User: The target is a YprB ribonuclease H-like domain-containing protein from Chloroflexota.

Target sequence: MLKTLVFDLETKNLAREVGGWSNIDKLGLAAAVLLHVETGEVLRYVEQDASDLIAQLLKADRVVGFNVVRFDYVVLRPYGLSLNPDLINKSIDILDHLYQYLGFRLSLNNLAEATLNETKSADGIIAVQWFRDGKIDQVLDYCEQDVRVTYRLWEFGRENGHVKYRDRDFRLQRVPVSW

Starting minibinder: QEEEEARERRKRRAVRLLRRRGWSERDARFIVNNSNPQMWDEDDLRDYVKVHPDEVPKPSRPPQ

The predicted pose of the binder on its target:
Amino acid sequence: MLKTLVFDLETKNLAREVGGWSNIDKLGLAAAVLLHVETGEVLRYVEQDASDLIAQLLKADRVVGFNVVRFDYVVLRPYGLSLNPDLINKSIDILDHLYQYLGFRLSLNNLAEATLNETKSADGIIAVQWFRDGKIDQVLDYCEQDVRVTYRLWEFGRENGHVKYRDRDFRLQRVPVSW
Amino acid sequence: QEEEEARERRKRRAVRLLRRRGWSERDARFIVNNSNPQMWDEDDLRDYVKVHPDEVPKPSRPPQ
């Protein structure tokens, strides 16, 4: 059976608190969630579980995420994740895939609203605040919400051959995908 | 709710900052709506654009 994981994480800190966007490896792992697509199993991780999380990512046949190559994998580097060609080649990074075709960045929120008619109620800044307040279950719930949105977006694209976004004029646009 | 209103205020401020830097309102709104909310602070947004210049539209005018 193929093992496809949809992956997202939340950080302990904001970029400005660690010296800016060049210091993503200093952000720290607050929480992570994996969705095993073939079984529907959801796996939840906190910082102490980082080695188990990394082992799952390395064992998977495919990893689906949003900005994982430039962000999430970099956050995990101090925890032992080596960014190597095998990991990159099995990763379906939706942001990177769409950027390669369009030449500009789209947010997960834009894609989810346009493609799935879904609106998120929280963002990563609130998740960092929840982490600082010791509300780890809220951080995990938020992370799982992002994983499930990422999964539905990936599944929509796989089934329909495209995803949708709102352009600069708020017009609905389709972008072909082959993942 | 009060948190959502604060979020919208931060968005509007970020749009104004980009417009002063030479982006049209149209492009500034697009950049903000397609960036991480952490980037809606002036220093973070400036830093992000420097680190990842190819991910955003180019400004249409010189900075003001």

Model: All structures and binding outcomes here are computed by a model, not measured.

User: What do the binder replacements p.Asn34Met, p.Pro37Leu, p.Asp44Glu and p.Glu55Gly do?

Model: They are predicted to impair binding severely, leaving no reliable pose. Methionine cannot reproduce Asn34's side-chain hydrogen bonds to target Ser107 and Asn110, and glycine forfeits Glu55's salt bridges to target Arg70 and Arg105. Either loss could contribute.

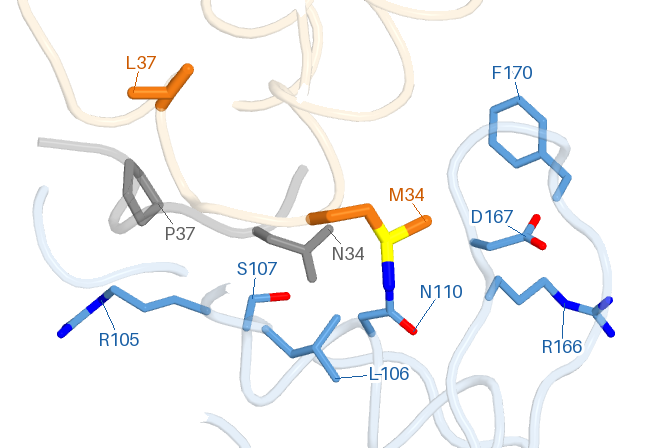
Close-up of p.Asn34Met and p.Pro37Leu with target Arg105, Ser107 and Asn110 (old side chains gray, new orange, target blue). Each close-up shows one of several predicted models, with close polar atoms joined by dashes; the description keeps to bonds found in a majority of the models.

User: What about p.Asn33Glu with p.Val49Ile?

Model: This pair is predicted to improve binding and becomes the parent. The contacts don't show why: binder residue 33 keeps its backbone hydrogen bond to target Ser107, and residue 49 has no steady contact before or after.

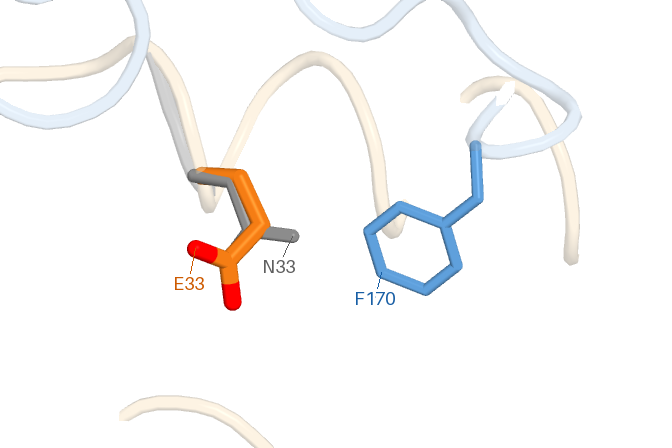
Close-up of p.Asn33Glu with target Phe170.

User: And p.Phe30Leu, p.Gln38Met, p.Asp44Met and p.Glu55Tyr?

Model: The variant badly underperforms in silico and cannot be placed with confidence. The parent's Phe30 lies against target Phe104, Asp167 and Arg168, while its Gln38 hydrogen-bonds to the backbone of target Ala15. Losing the ring or the amide may matter.

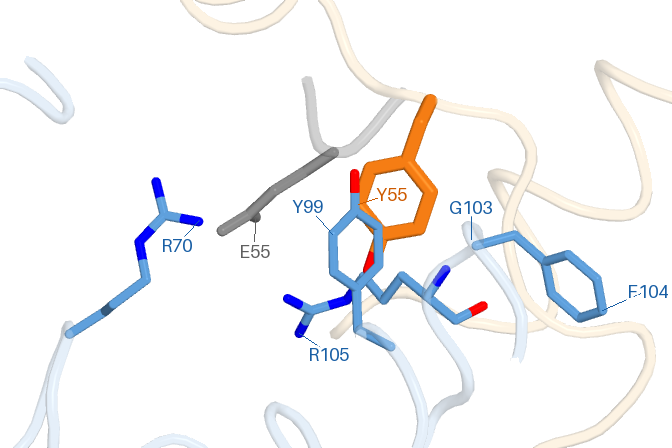
Close-up of p.Glu55Tyr, overlaid on the parent's pose, with target Arg70, Tyr99 and Arg105.

User: How do p.Asp44Asn and p.His52Phe fare?

Model: Predicted binding is essentially unchanged, so the parent stays. In the binder's third helix, neutral Asn44 gives up a salt bridge to target Arg16 but rests on target Trp21, keeping a hydrogen bond there. Phe52 meets target Ile24 and Arg70 where histidine made only glancing contacts. Gains and losses may cancel.

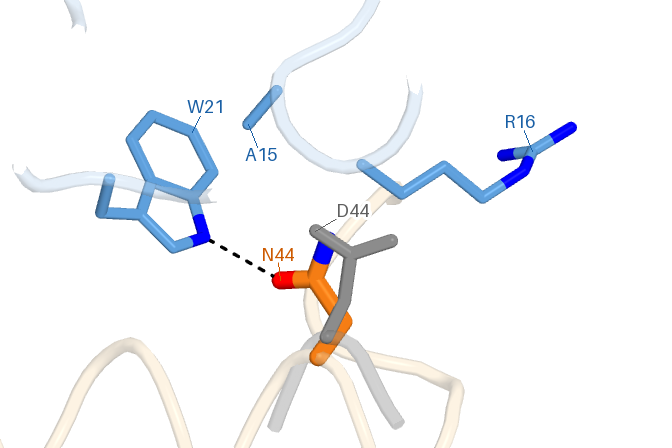
Close-up of p.Asp44Asn with target Arg16 and Trp21.

User: Suppose p.Asp44Asn and p.His52Phe come with p.Glu5Ala and p.Val56Leu?

Model: This design is predicted to bind more tightly, and all four carry forward. The binder's Asn44 and Phe52 both lie against target Trp21. The two additions distinguish this trial from the last, yet neither steadily touches the target, so their effect may be indirect.

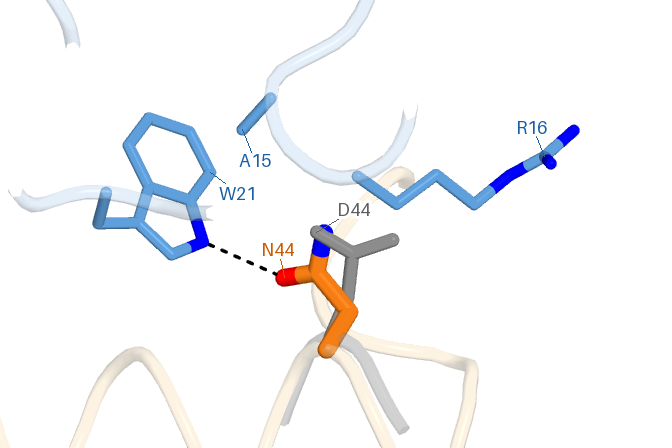
Close-up of p.Asp44Asn with target Ala15, Arg16 and Trp21.

User: What happens with p.Arg26Tyr, p.Asp47Tyr and p.Tyr48Leu?

Model: They are predicted to diminish binding sharply, with no dependable pose. The parent's Arg26 pairs with target Asp169, which uncharged tyrosine cannot do electrostatically. Its Asp47 and Tyr48 both contact target Trp21, so two parts of the interface are probably disturbed.

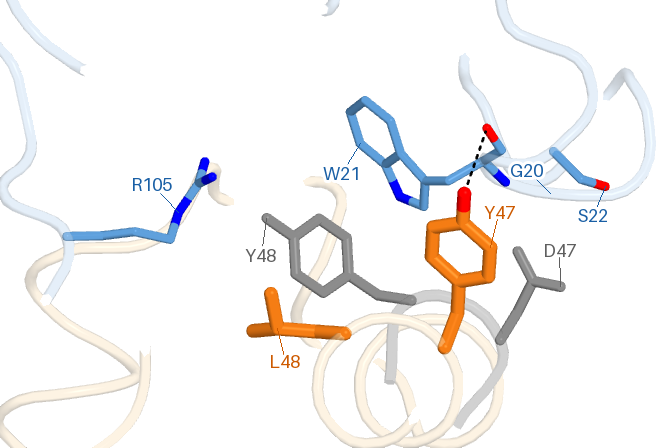
Close-up of p.Asp47Tyr and p.Tyr48Leu with target Gly20, Trp21 and Arg105.

User: And p.Arg26Tyr, p.Pro37Lys, p.Gln38Met and p.Asp47Asn?

Model: That combination is far inferior by the score, and its placement is uncertain. Besides removing the charges at binder positions 26 and 47, it replaces Gln38, which nestles among target Leu14, Trp21 and Ile125. Methionine offers similar bulk without the hydrogen-bonding amide.

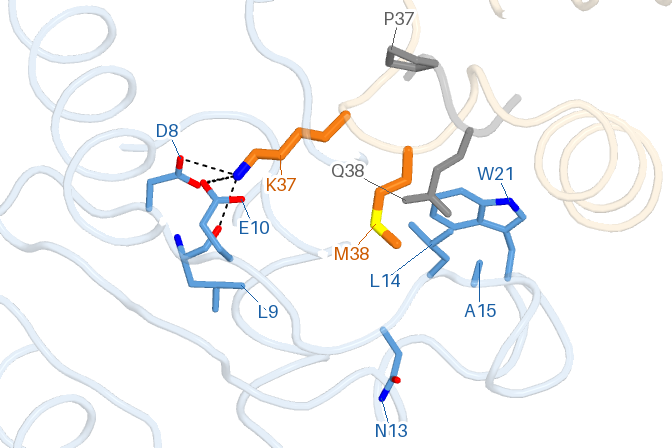
Close-up of p.Gln38Met and p.Pro37Lys with target Leu14, Ala15 and Trp21.

User: What of p.Phe30Trp, p.Met39Ala, p.Asp47Glu and p.Phe52His?

Model: The variant is predicted to bind much more weakly. The binder's larger Trp30 adds target Leu106 to its contacts, and Glu47 keeps aspartate's. However, binder residues 44 and 52 both leave target Trp21, which may outweigh the added packing.

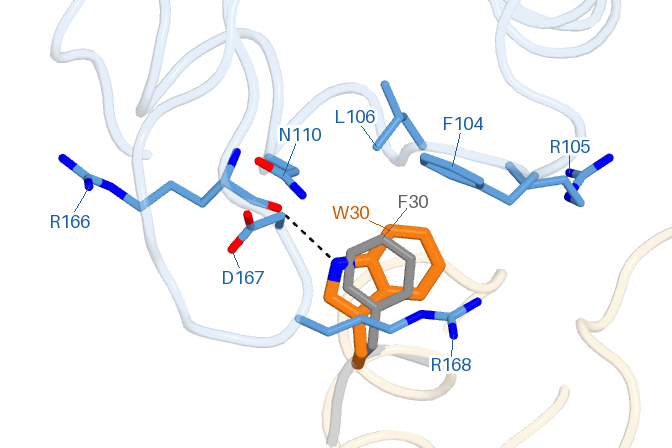
Close-up of p.Phe30Trp with target Phe104, Leu106 and Arg168.

User: How about p.Ser35Ala, p.Asn44Asp, p.Phe52His and p.Ser60Pro?

Model: These underperform in silico. The binder's Asp44 regains the salt bridge to target Arg16, but His52 only grazes target Trp21 and Arg70, where phenylalanine sat snugly. This suggests that packing around Trp21 is worth more than that charge pair.

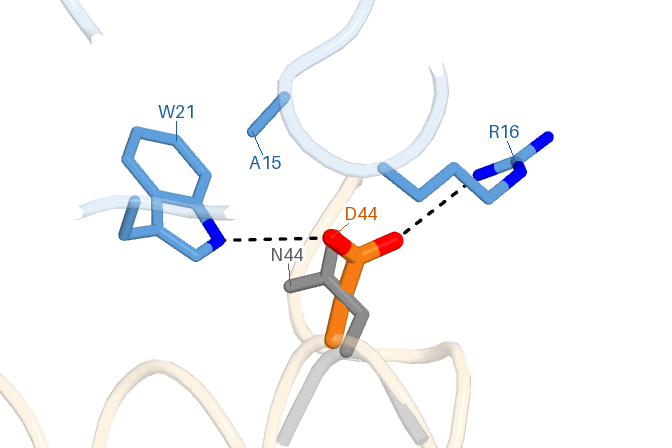
Close-up of p.Asn44Asp with target Arg16 and Trp21.

User: What does p.Phe30Tyr with p.Asp47Leu do?

Model: It is predicted to impair binding greatly, and no trustworthy pose emerges. Tyrosine brings a hydroxyl toward target Phe104, Asp167 and Arg168, while leucine lacks the carboxylate of Asp47, which hydrogen-bonds to the backbone of target Trp21. Either could be responsible.

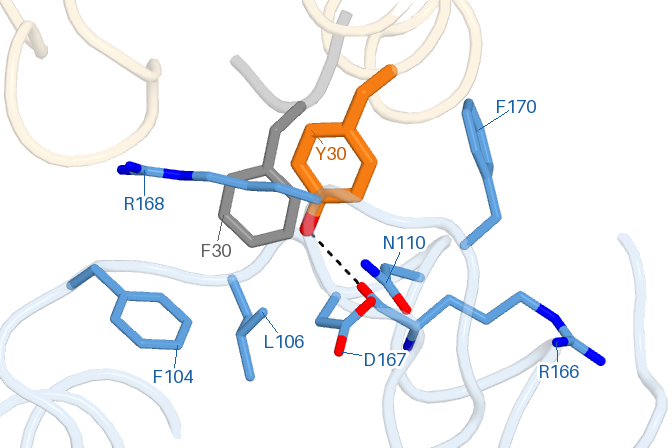
Close-up of p.Phe30Tyr with target Phe104, Asp167 and Arg168.

User: And p.Arg26Lys, p.Pro37Ser and p.Glu55Tyr?

Model: Together they are predicted to boost binding, making a new parent. The binder's Lys26 keeps the salt bridge to target Asp169 without arginine's close like-charge approach to Arg168, and its Ser37 adds a hydrogen bond to target Asp123.

Tyr55, in a binder loop, trades two salt bridges for packing against target Arg70, Leu95, Tyr99 and Arg105, plus hydrogen bonds to Asn67 and the Arg105 backbone. A ring with a polar tip plausibly suits this mixed pocket, though it didn't rescue the third trial.

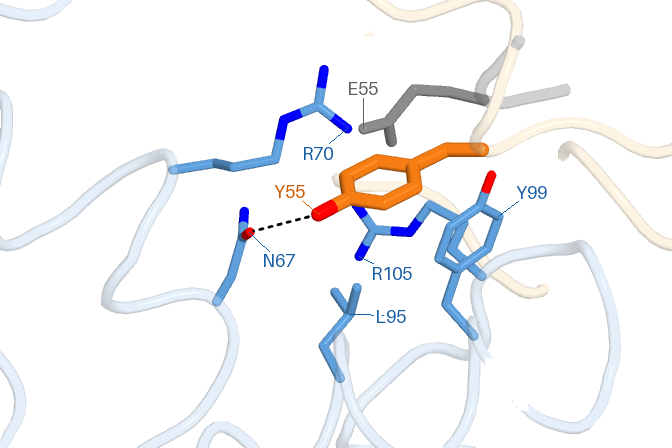
Close-up of p.Glu55Tyr with target Asn67, Arg70, Leu95, Tyr99 and Arg105.

User: What follows from p.Glu3Ala, p.Met39Ala and p.Tyr55Glu?

Model: The result is inferior by the score. The binder's Glu55 recovers its salt bridges but loses target Asn67, Leu95 and Tyr99. Since the other two positions scarcely engage the target, losing tyrosine is the likeliest cause.

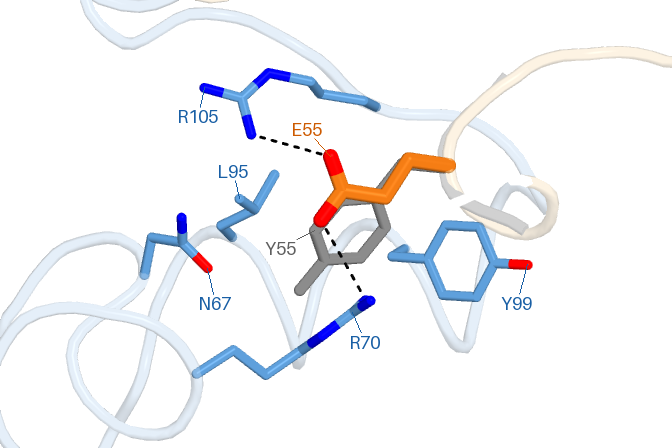
Close-up of p.Tyr55Glu with target Asn67, Arg70 and Arg105.

User: How do p.Asn34Gln, p.Asn44Glu and p.Asp47Pro fare?

Model: They are predicted to diminish binding drastically, without a credible pose. Glutamine may be too long for Asn34's hydrogen bonds to target Ser107 and Asn110, and proline may distort the binder helix facing target Trp21.

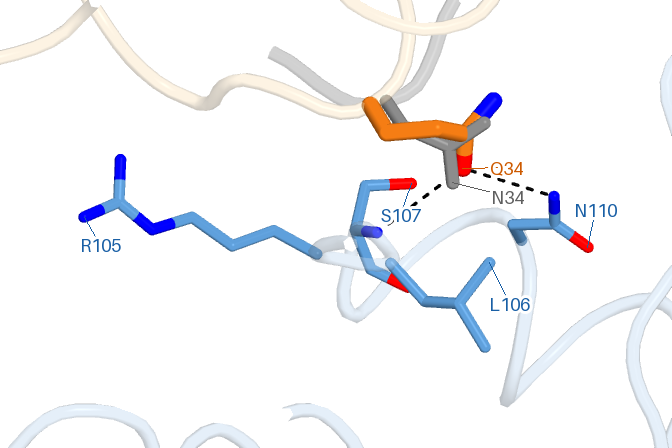
Close-up of p.Asn34Gln with target Ser107 and Asn110.

User: And p.Gln38Phe, p.Phe52Gln and p.Asp54Val?

Model: This variant falls far behind in silico. The binder's Phe38 reaches target Gly124 and Val128 but loses the hydrogen bond to Ala15. Its Gln52 leaves target Trp21, and its Val54 drops a salt bridge to target Arg70. Extra hydrophobic contact apparently cannot compensate.

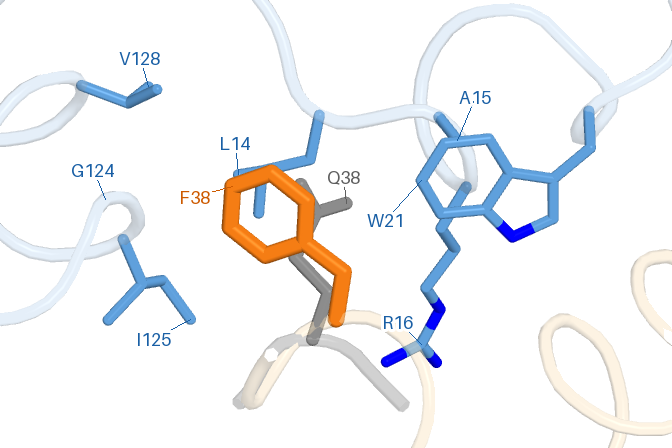
Close-up of p.Gln38Phe with target Ala15, Trp21 and Val128.

User: What about p.Glu33Ala, p.Met39Ala, p.Asp47Phe and p.Phe52Leu?

Model: Predicted binding is far weaker, and the pose is unresolved. Binder positions 33 and 39 merely brush the target, so suspicion falls on losing Asp47's hydrogen bond and Phe52's ring, both at target Trp21.

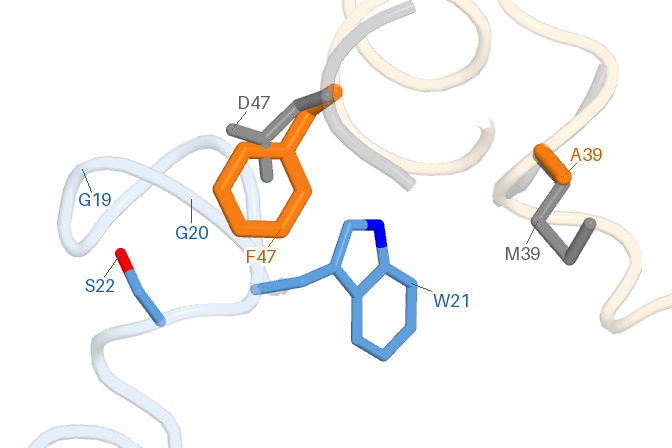
Close-up of p.Asp47Phe and p.Met39Ala, overlaid on the parent's pose, with target Gly20 and Trp21.

User: And p.Lys26Arg, p.Gln38Tyr and p.Asp54Tyr?

Model: They are predicted to impair binding. The binder's Arg26 again brings positive charge close to target Arg168, and its Tyr38 loses target Ala15 and Ile125. Its Tyr54 swaps the salt bridge to target Arg70 for a hydrogen bond and packing. Any of these could contribute.

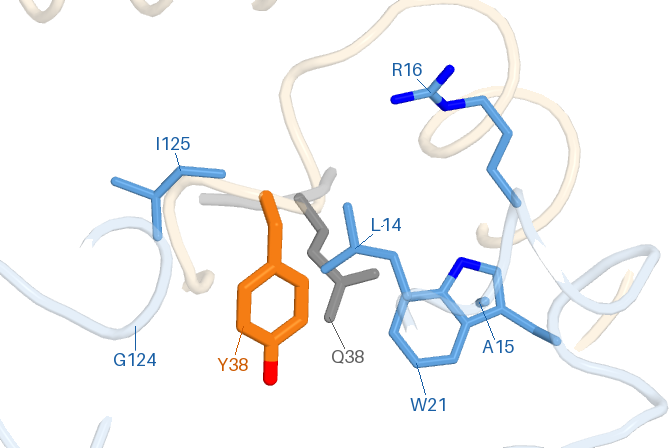
Close-up of p.Gln38Tyr with target Ala15, Trp21 and Ile125.

User: What do p.Asn34Asp, p.Val51Ala, p.Tyr55Phe and p.Leu56Arg do?

Model: The design is markedly inferior by the score. The binder's Asp34 still bonds to target Ser107 and Asn110 but loses Arg105 and Leu106. Its Phe55 retains only a faint contact with target Arg105, hinting that tyrosine's hydroxyl helps seat the ring.

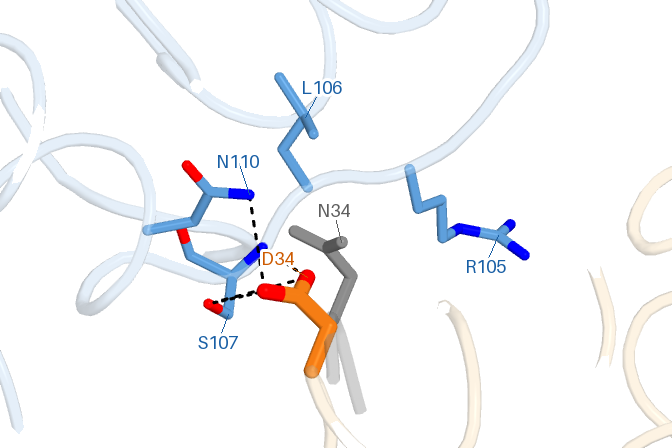
Close-up of p.Asn34Asp with target Arg105, Leu106, Ser107 and Asn110.

User: And p.Phe30Val, p.Ser37Arg, p.Gln38Ile and p.Val51Lys?

Model: This set is predicted to bind far more weakly, with no convincing pose. Valine probably cannot fill Phe30's place by target Phe104 and Leu106, isoleucine lacks Gln38's amide, and lysine puts charge where Val51 meets target Trp21.

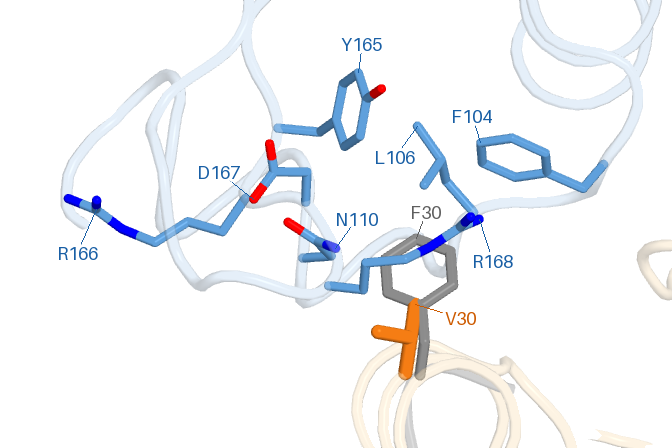
Close-up of p.Phe30Val, overlaid on the parent's pose, with target Phe104, Leu106 and Arg168.

User: Which design is best overall?

Model: The parent from the eleventh trial is predicted to bind far more tightly than the start, with a confidently modelled interface. It carries p.Glu5Ala, p.Arg26Lys, p.Asn33Glu, p.Pro37Ser, p.Asp44Asn, p.Val49Ile, p.His52Phe, p.Glu55Tyr and p.Val56Leu.

Final sequence: QEEEAARERRKRRAVRLLRRRGWSEKDARFIVENSNSQMWDEDNLRDYIKVFPDYLPKPSRPPQ

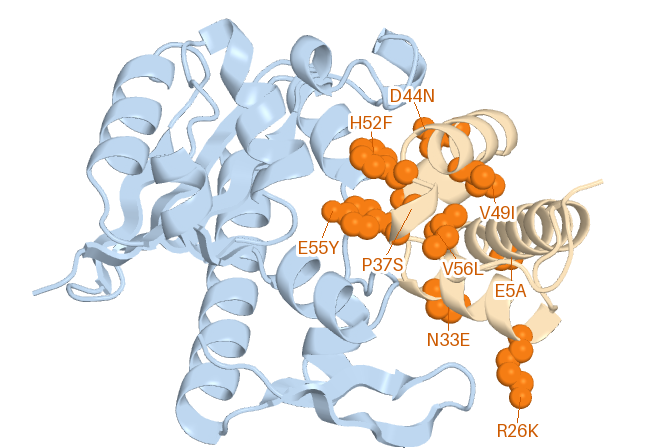
The final complex, with the target pale blue, the binder pale orange and side chains that differ from the start as orange spheres.

User: What does this target want from a binder?

Model: The predictions favor surrounding target Trp21 with the binder's Gln38, Asn44, Asp47, Tyr48, Val51 and Phe52, combining packing with hydrogen bonds. They also favor binder Phe30 against target Phe104, a short amide at position 34 for target Ser107 and Asn110, and tyrosine at 55 reaching target Asn67. Around these, binder Lys26, Asp27 and Asp54 complement target Asp169, Arg168 and Arg70, respectively, while binder Arg7 and Ser37 engage target Asp123.

They argue against trading hydrogen-bonding side chains for hydrophobic bulk, or giving up ring packing just to regain salt bridges. Every variant altering binder position 30, 34, 38 or 47 underperforms in silico, although replacements always come in groups, so each position's role remains an inference.